# Nanobody edits against a bacterial ANTAR domain-containing protein

The target was a bacterial ANTAR domain-containing protein.

Target sequence: MLRLDGDDMDRLVEEENRRMRRLRFIVDLARSVLMQSDLSIQEAYRIMEDAKKAALILFPDKEDVYDLIYAPRFKRIISGKFTMHGSYFGKN

Starting nanobody, numbered sequentially along the chain: QLQLVESGGGLVQAGGSMRLSCAASRNTNNYFMGWHRQAPGKQRELVAKIIRSLTYYADSVKGRFTISRDNTKNTVYLQMNSLKVEDTAVYYCAATPVYSDDEYWGQGTQVTVSS

The two are predicted to dock like this:
Amino acid sequence: MLRLDGDDMDRLVEEENRRMRRLRFIVDLARSVLMQSDLSIQEAYRIMEDAKKAALILFPDKEDVYDLIYAPRFKRIISGKFTMHGSYFGKN
Amino acid sequence: QLQLVESGGGLVQAGGSMRLSCAASRNTNNYFMGWHRQAPGKQRELVAKIIRSLTYYADSVKGRFTISRDNTKNTVYLQMNSLKVEDTAVYYCAATPVYSDDEYWGQGTQVTVSS
């Protein structure tokens, strides 16, 4: 039976920390692009989908966690940009 | 092993434009791809980075430079507009797999902006 020693555990922790930093970078970048750019709604959904794809490279088994934590945040940004004019219901 | 080949550098007048290309030997969808530059006497700095369609720019180039990719050609581009003398540097293409610490670098291409 092979046993994890302290060096193996330190390596696993550092790898997890690196993945978390890269995830935060991807999420912050997607948020920034969605907030700042003149995007069509189709382009906005592509940015959101590409952020998810990149995140799942880092954590392939965590789709449910991503959908719970990050996807609602992006959907709120998109909803705010494309509904803030009141034009959905104000056209006559 | 990923190989990167840069092209497109040269001499350009201030205010001009230039496009750099970085051809990769394989698909790079799961890599952070980026451009770095090193001016004489300065440290190498990140200029722009791309992962899938997500892009990042250093403040000094934001609004003037655009990073893009063509996945059918495994190529990443840096479009540089409104060039300034301070943009003069050797520009390097870099790639890092999203999952690992491996780093891959091109040989560099000189960009010289004359006033």

All structures and effects were computed, by predicting and comparing interfaces, rather than measured.

## Y56I

The first mutant replaced the binder's Tyr56, a CDR2 residue that rested against target Leu29, with isoleucine. The edit was predicted to impair binding, so the starting design remained the incumbent. The mutant could not be placed reliably on the target. Isoleucine is hydrophobic but branches close to the backbone, a shape that may have suited this site poorly.

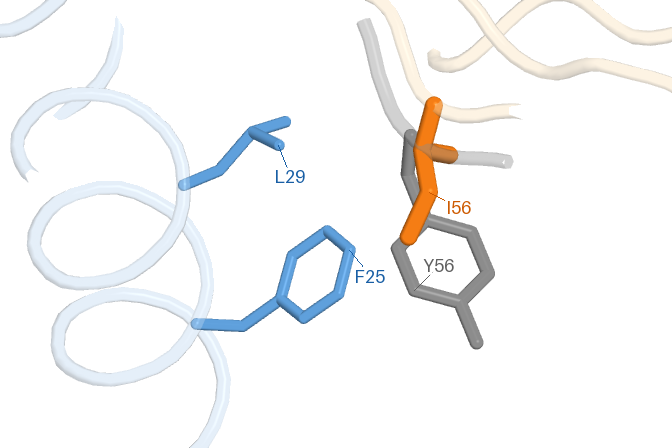
Y56I beside target Phe25 and Leu29, with the old side chain in gray, the new one in orange and target residues in blue. These views use one predicted model apiece and draw its polar contacts as dashes; a bond that most other predictions lack is treated as absent in the text.

## F32W

In CDR1, binder Phe32 lay against target Arg22, Phe25 and Ile26 and was changed to tryptophan. The calculation strongly disfavored this mutant, and it was dropped. No dependable model of the complex emerged, but the larger indole ring probably exceeded the space between these target side chains.

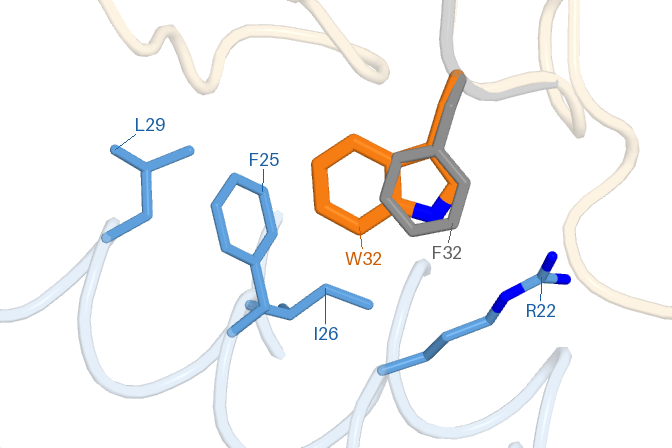
F32W laid onto the incumbent's pose, with target Arg22, Phe25, Ile26 and Leu29.

## S53Y and Y99W

This mutant enlarged binder Ser53, which hydrogen-bonded to target Asp50 through both backbone and side chain, and binder Tyr99, which made a backbone hydrogen bond to target Arg18. Together the edits were predicted to be deleterious, and neither was kept. The binding geometry was uncertain. Added bulk may have disturbed either polar contact, although the two effects could not be separated.

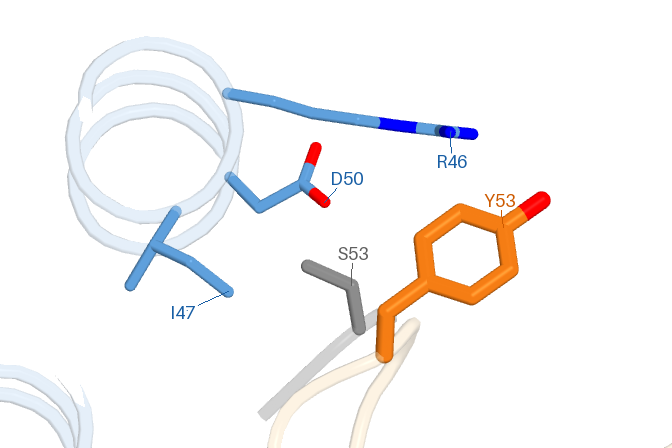
S53Y near target Arg46, Ile47 and Asp50.

## Y99F

Binder Tyr99 in CDR3, with its backbone hydrogen bond to target Arg18, was next changed on its own to phenylalanine. Removing the hydroxyl was predicted to diminish binding, and the incumbent stood. The mutant had no well-defined placement. A backbone bond does not require the hydroxyl, so that contact did not explain the result; a wholly nonpolar side chain may have been unwelcome here.

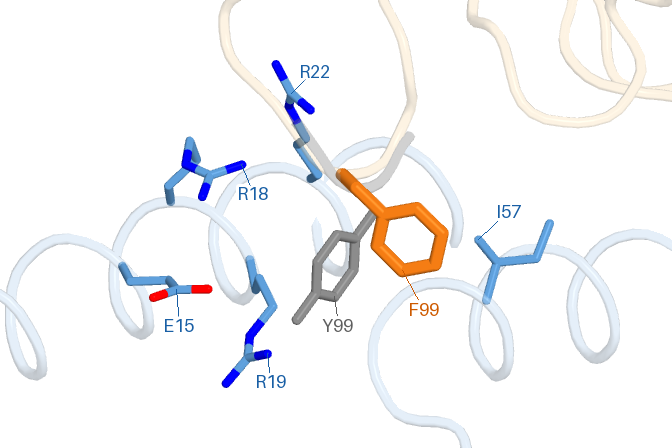
Y99F among target Glu15, Arg18, Arg19, Arg22 and Ile57.

## V98E and S100D

Acidic residues replaced binder Val98 and Ser100 in CDR3. Both original residues made backbone hydrogen bonds to target Arg22, and the valine also nestled against target Ile57 and Leu58. The pair was predicted to be very harmful and was discarded. No credible complex was obtained. Placing a carboxylate against nonpolar side chains was a plausible cause, though the aspartate may also have contributed.

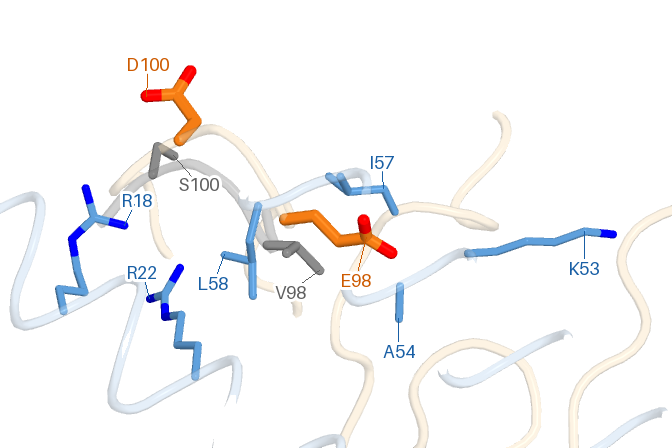
V98E and S100D laid onto the incumbent's pose, with target residues including Arg18, Arg22, Ile57 and Leu58.

## Y56M

Methionine took the place of binder Tyr56, the neighbor of target Leu29. This edit was predicted to be neutral, and tyrosine was retained. The methionine leaned on target Phe25 instead of Leu29, while binder Asp101 lost its packing against target Arg18. A flexible hydrophobic chain could apparently stand in for the ring, trading contacts without a net gain.

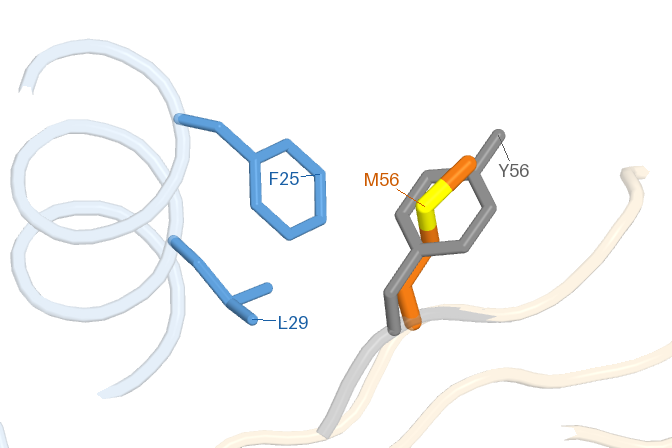
Y56M with target Phe25 and Leu29.

## R52F

Binder Arg52 in CDR2 lay against target Asp50 and Lys53, with its positive charge close to that of the lysine. Its replacement by phenylalanine was predicted to boost binding, and the mutant became the incumbent. Phe52 kept both contacts and also reached target Ala54 and Ile57. The gain probably came from covering this nonpolar stretch of helix, perhaps helped by relief of the charge repulsion.

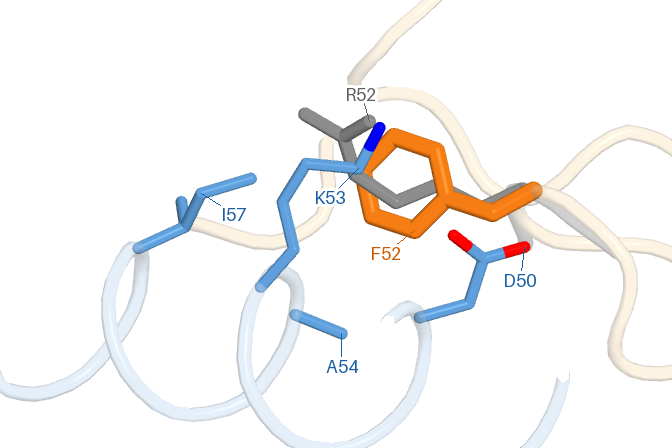
R52F against target Asp50, Lys53, Ala54 and Ile57.

## F52Q

The binder's new Phe52, in contact with target Asp50, Lys53, Ala54 and Ile57, was changed to glutamine. Binding was predicted to be severely impaired, so phenylalanine stayed. The mutant's position on the target was unresolved. Because glutamine is also uncharged, the result suggested that removing the positive charge was insufficient and that the hydrophobic ring itself mattered.

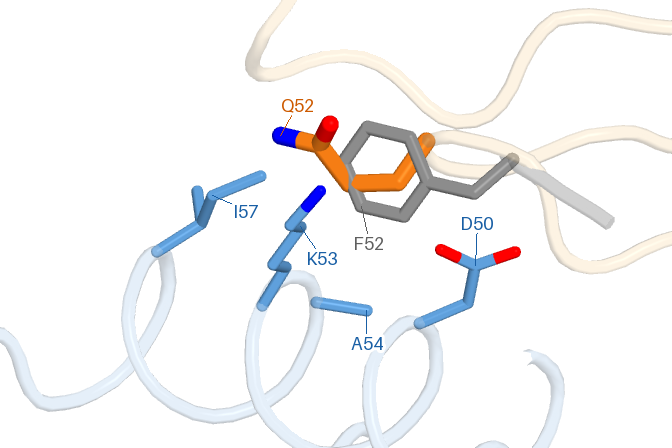
F52Q with target Asp50, Lys53, Ala54 and Ile57.

## S53P and T55L

Proline replaced binder Ser53, the hydrogen-bonding partner of target Asp50, and leucine replaced binder Thr55, which only grazed target Leu29 and Val33. The combination was predicted to be highly deleterious and was not carried forward. Its modelled complex was unreliable. Proline lacks both a hydroxyl and a backbone amide hydrogen, so it probably broke the link to Asp50, but the leucine's share remained unknown.

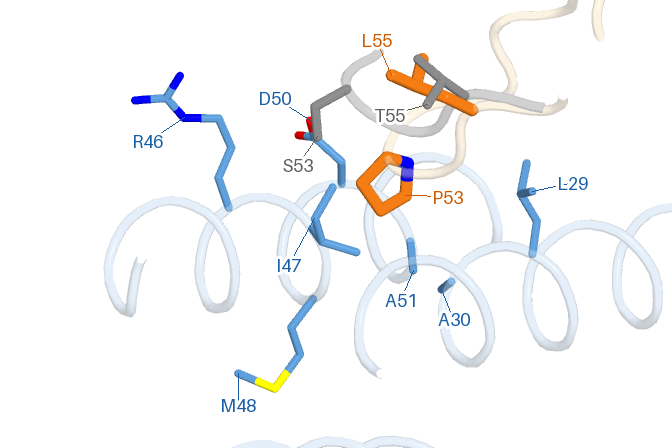
S53P and T55L laid onto the incumbent's pose, with target residues including Leu29, Ala30, Ile47 and Asp50.

## T96Q

Binder Thr96 in CDR3, which made only glancing contact with target Arg22, became glutamine. The edit was predicted to be harmless but offered no advantage, leaving the incumbent unchanged. Gln96 lay along Arg22 and hydrogen-bonded to it. The cost of ordering and desolvating a flexible polar side chain may have offset these new interactions.

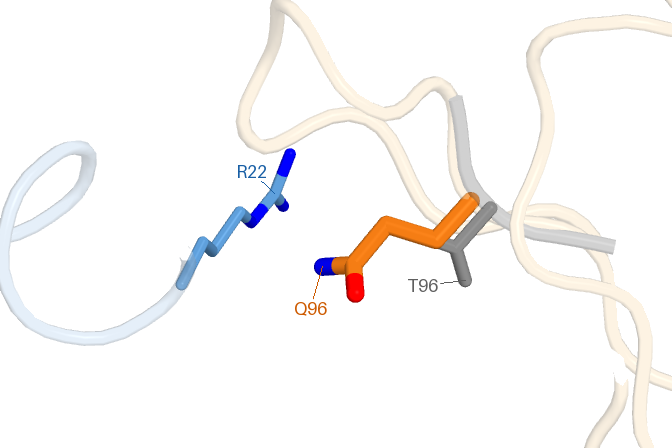
T96Q beside target Arg22.

## F32Y and F52R

This mutant added a hydroxyl to binder Phe32, at the target patch around Phe25 and Ile26, and returned binder Phe52, which touched target Asp50, Lys53, Ala54 and Ile57, to arginine. It was heavily disfavored by the calculation, and both phenylalanines were kept. No trustworthy arrangement was found. The reversion presumably surrendered the earlier gain, while the effect of Tyr32 could not be isolated.

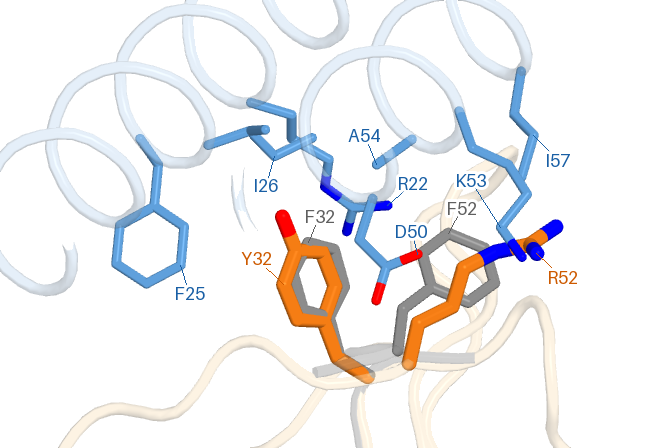
F32Y and F52R laid onto the incumbent's pose, with target residues including Phe25, Ile26, Lys53 and Ile57.

## S53N

Asparagine was substituted for binder Ser53, which was hydrogen-bonded to target Asp50. The change was predicted to be harmful, and serine remained. Asn53 nevertheless preserved the backbone and side-chain bonds to Asp50, so the contacts did not account for the loss. The smaller serine may simply have formed them with less strain.

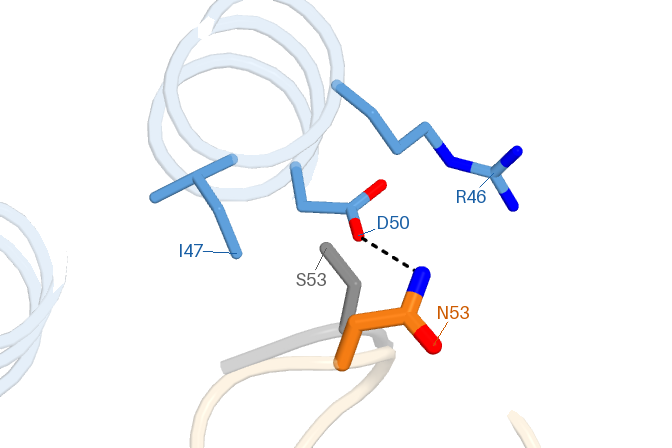
S53N near target Arg46, Ile47 and Asp50.

## S53D and D101T

Binder Ser53, bonded to target Asp50, became aspartate, while binder Asp101, which lay against target Arg18 and formed a salt bridge with it, became threonine. These edits were predicted to diminish binding sharply and were rejected. The complex could not be modelled with confidence. Either edit could have been responsible, since the first set a negative charge beside Asp50 and the second removed a favorable charge pair.

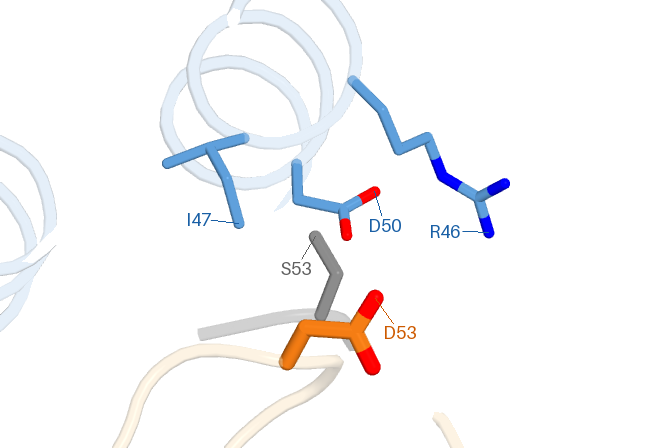
S53D with target Arg46, Ile47 and Asp50.

## Y56V

Binder Tyr56, still resting on target Leu29, was shortened to valine. The calculation disfavored the mutant, and the incumbent was unchanged. Val56 continued to touch Leu29, so that contact alone was evidently not enough. Valine shares its β-branched shape with isoleucine, whereas the tolerated methionine is unbranched, which suggested that the position needed bulk farther from the backbone.

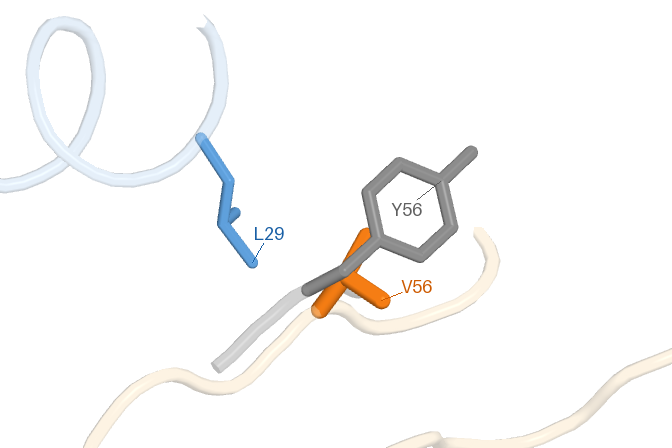
Y56V beside target Leu29.

## I51L

Binder Ile51 in CDR2 had no consistent contact with the target and was exchanged for its isomer, leucine. The edit was predicted to be beneficial and joined R52F in the incumbent. Leu51 reached target Ile26, although binder Leu54 lost its contact with target Ala51. Moving the branch point outward probably let the side chain join the hydrophobic interface, outweighing that loss.

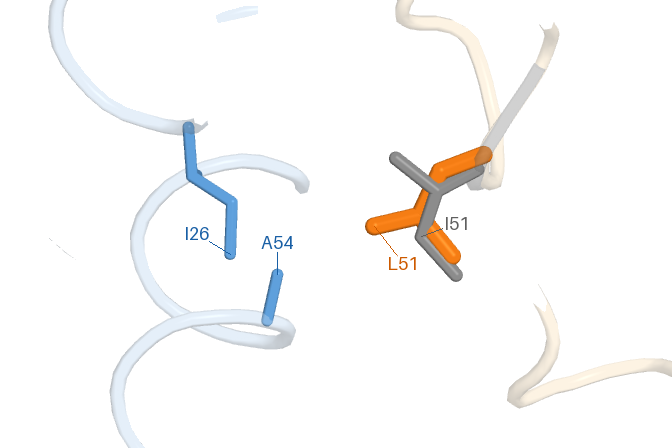
I51L with target Ile26 and Ala54.

## Y56L and Y99D

Leucine replaced binder Tyr56, which touched target Leu29. In the same mutant, aspartate replaced binder Tyr99, which made a backbone hydrogen bond to target Arg18 and by now also touched target Ile57. The pair was predicted to improve binding, and both edits entered the incumbent.

Leu56 contacted both Phe25 and Leu29 of the target, and binder Phe32 regained its packing against target Arg22. Asp99 stayed against Ile57 but lost the backbone bond. Leucine may have fitted the hydrophobic patch more fully, and aspartate may have complemented the nearby target arginines despite forming no salt bridge. Neither edit was tested alone, so neither could be given the credit.

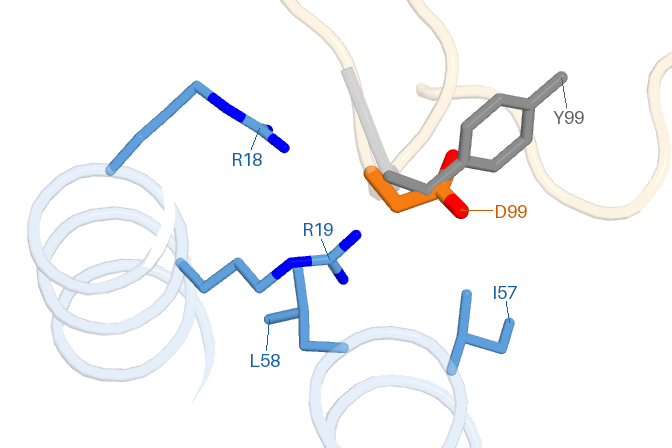
Y99D among target Arg18, Arg19, Ile57 and Leu58.

## S100L

Binder Ser100, whose backbone hydrogen-bonded to target Arg22, was changed to leucine. The predicted effect was neutral, and the edit was not adopted. Leu100 made the same bond and added no packing, consistent with a position that contributed mainly through its backbone.

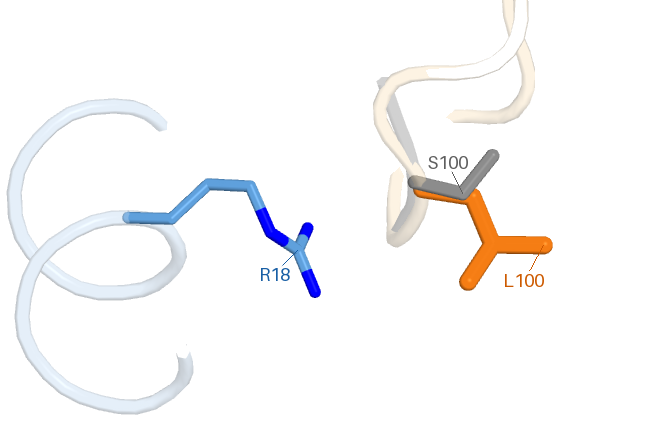
S100L beside target Arg18.

## The design combining I51L, R52F, Y56L and Y99D

The best design overall had this sequence: QLQLVESGGGLVQAGGSMRLSCAASRNTNNYFMGWHRQAPGKQRELVAKILFSLTLYADSVKGRFTISRDNTKNTVYLQMNSLKVEDTAVYYCAATPVDSDDEYWGQGTQVTVSS

It was predicted to bind far better than the starting nanobody, and its interface was modelled with confidence. The binder covered a helical surface of the target, with CDR1 and CDR2 supplying most of the hydrophobic packing and CDR3 meeting the basic region around target Arg22.

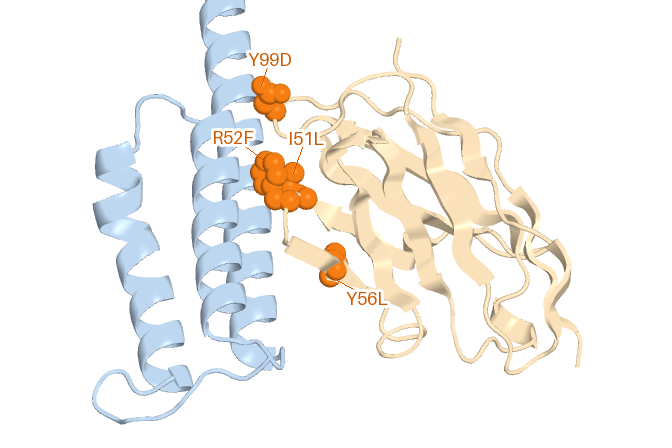
The whole final complex, with the target in pale blue, the binder in pale orange and side chains that differ from the start as orange spheres.

## What the predictions favored

The predictions favored hydrophobic side chains of particular shapes over target Phe25, Ile26 and Leu29. Phenylalanine was preferred to tryptophan at binder position 32, and leucine to isoleucine at 51. Position 56 accepted tyrosine, methionine or, alongside Y99D, leucine. At binder position 52, phenylalanine reaching target Ala54 and Ile57 was favored over arginine and glutamine. Binder Leu54 and Val98 provided further nonpolar contacts, although the first was never varied and the second only within a pair.

The favored polar contacts centered on target Asp50 and Arg22. The small binder Ser53 hydrogen-bonded to Asp50, and every mutant that replaced it was disfavored, though only S53N tested the position alone. Arg22 was held by backbone hydrogen bonds with binder Pro97, Val98 and Ser100 and by a salt bridge with Asp101. Binder position 99 appeared to suit a polar group, while positions 96 and 100 each tolerated a larger residue without benefit.

The calculations argued against extra bulk at binder positions 32 and 53, a polar or positive residue at 52, and β-branching at 56. Paired edits also cautioned, less directly, against placing an acid beside target Asp50 or against target Ile57 and Leu58, and against removing the binder's negative charge at position 101.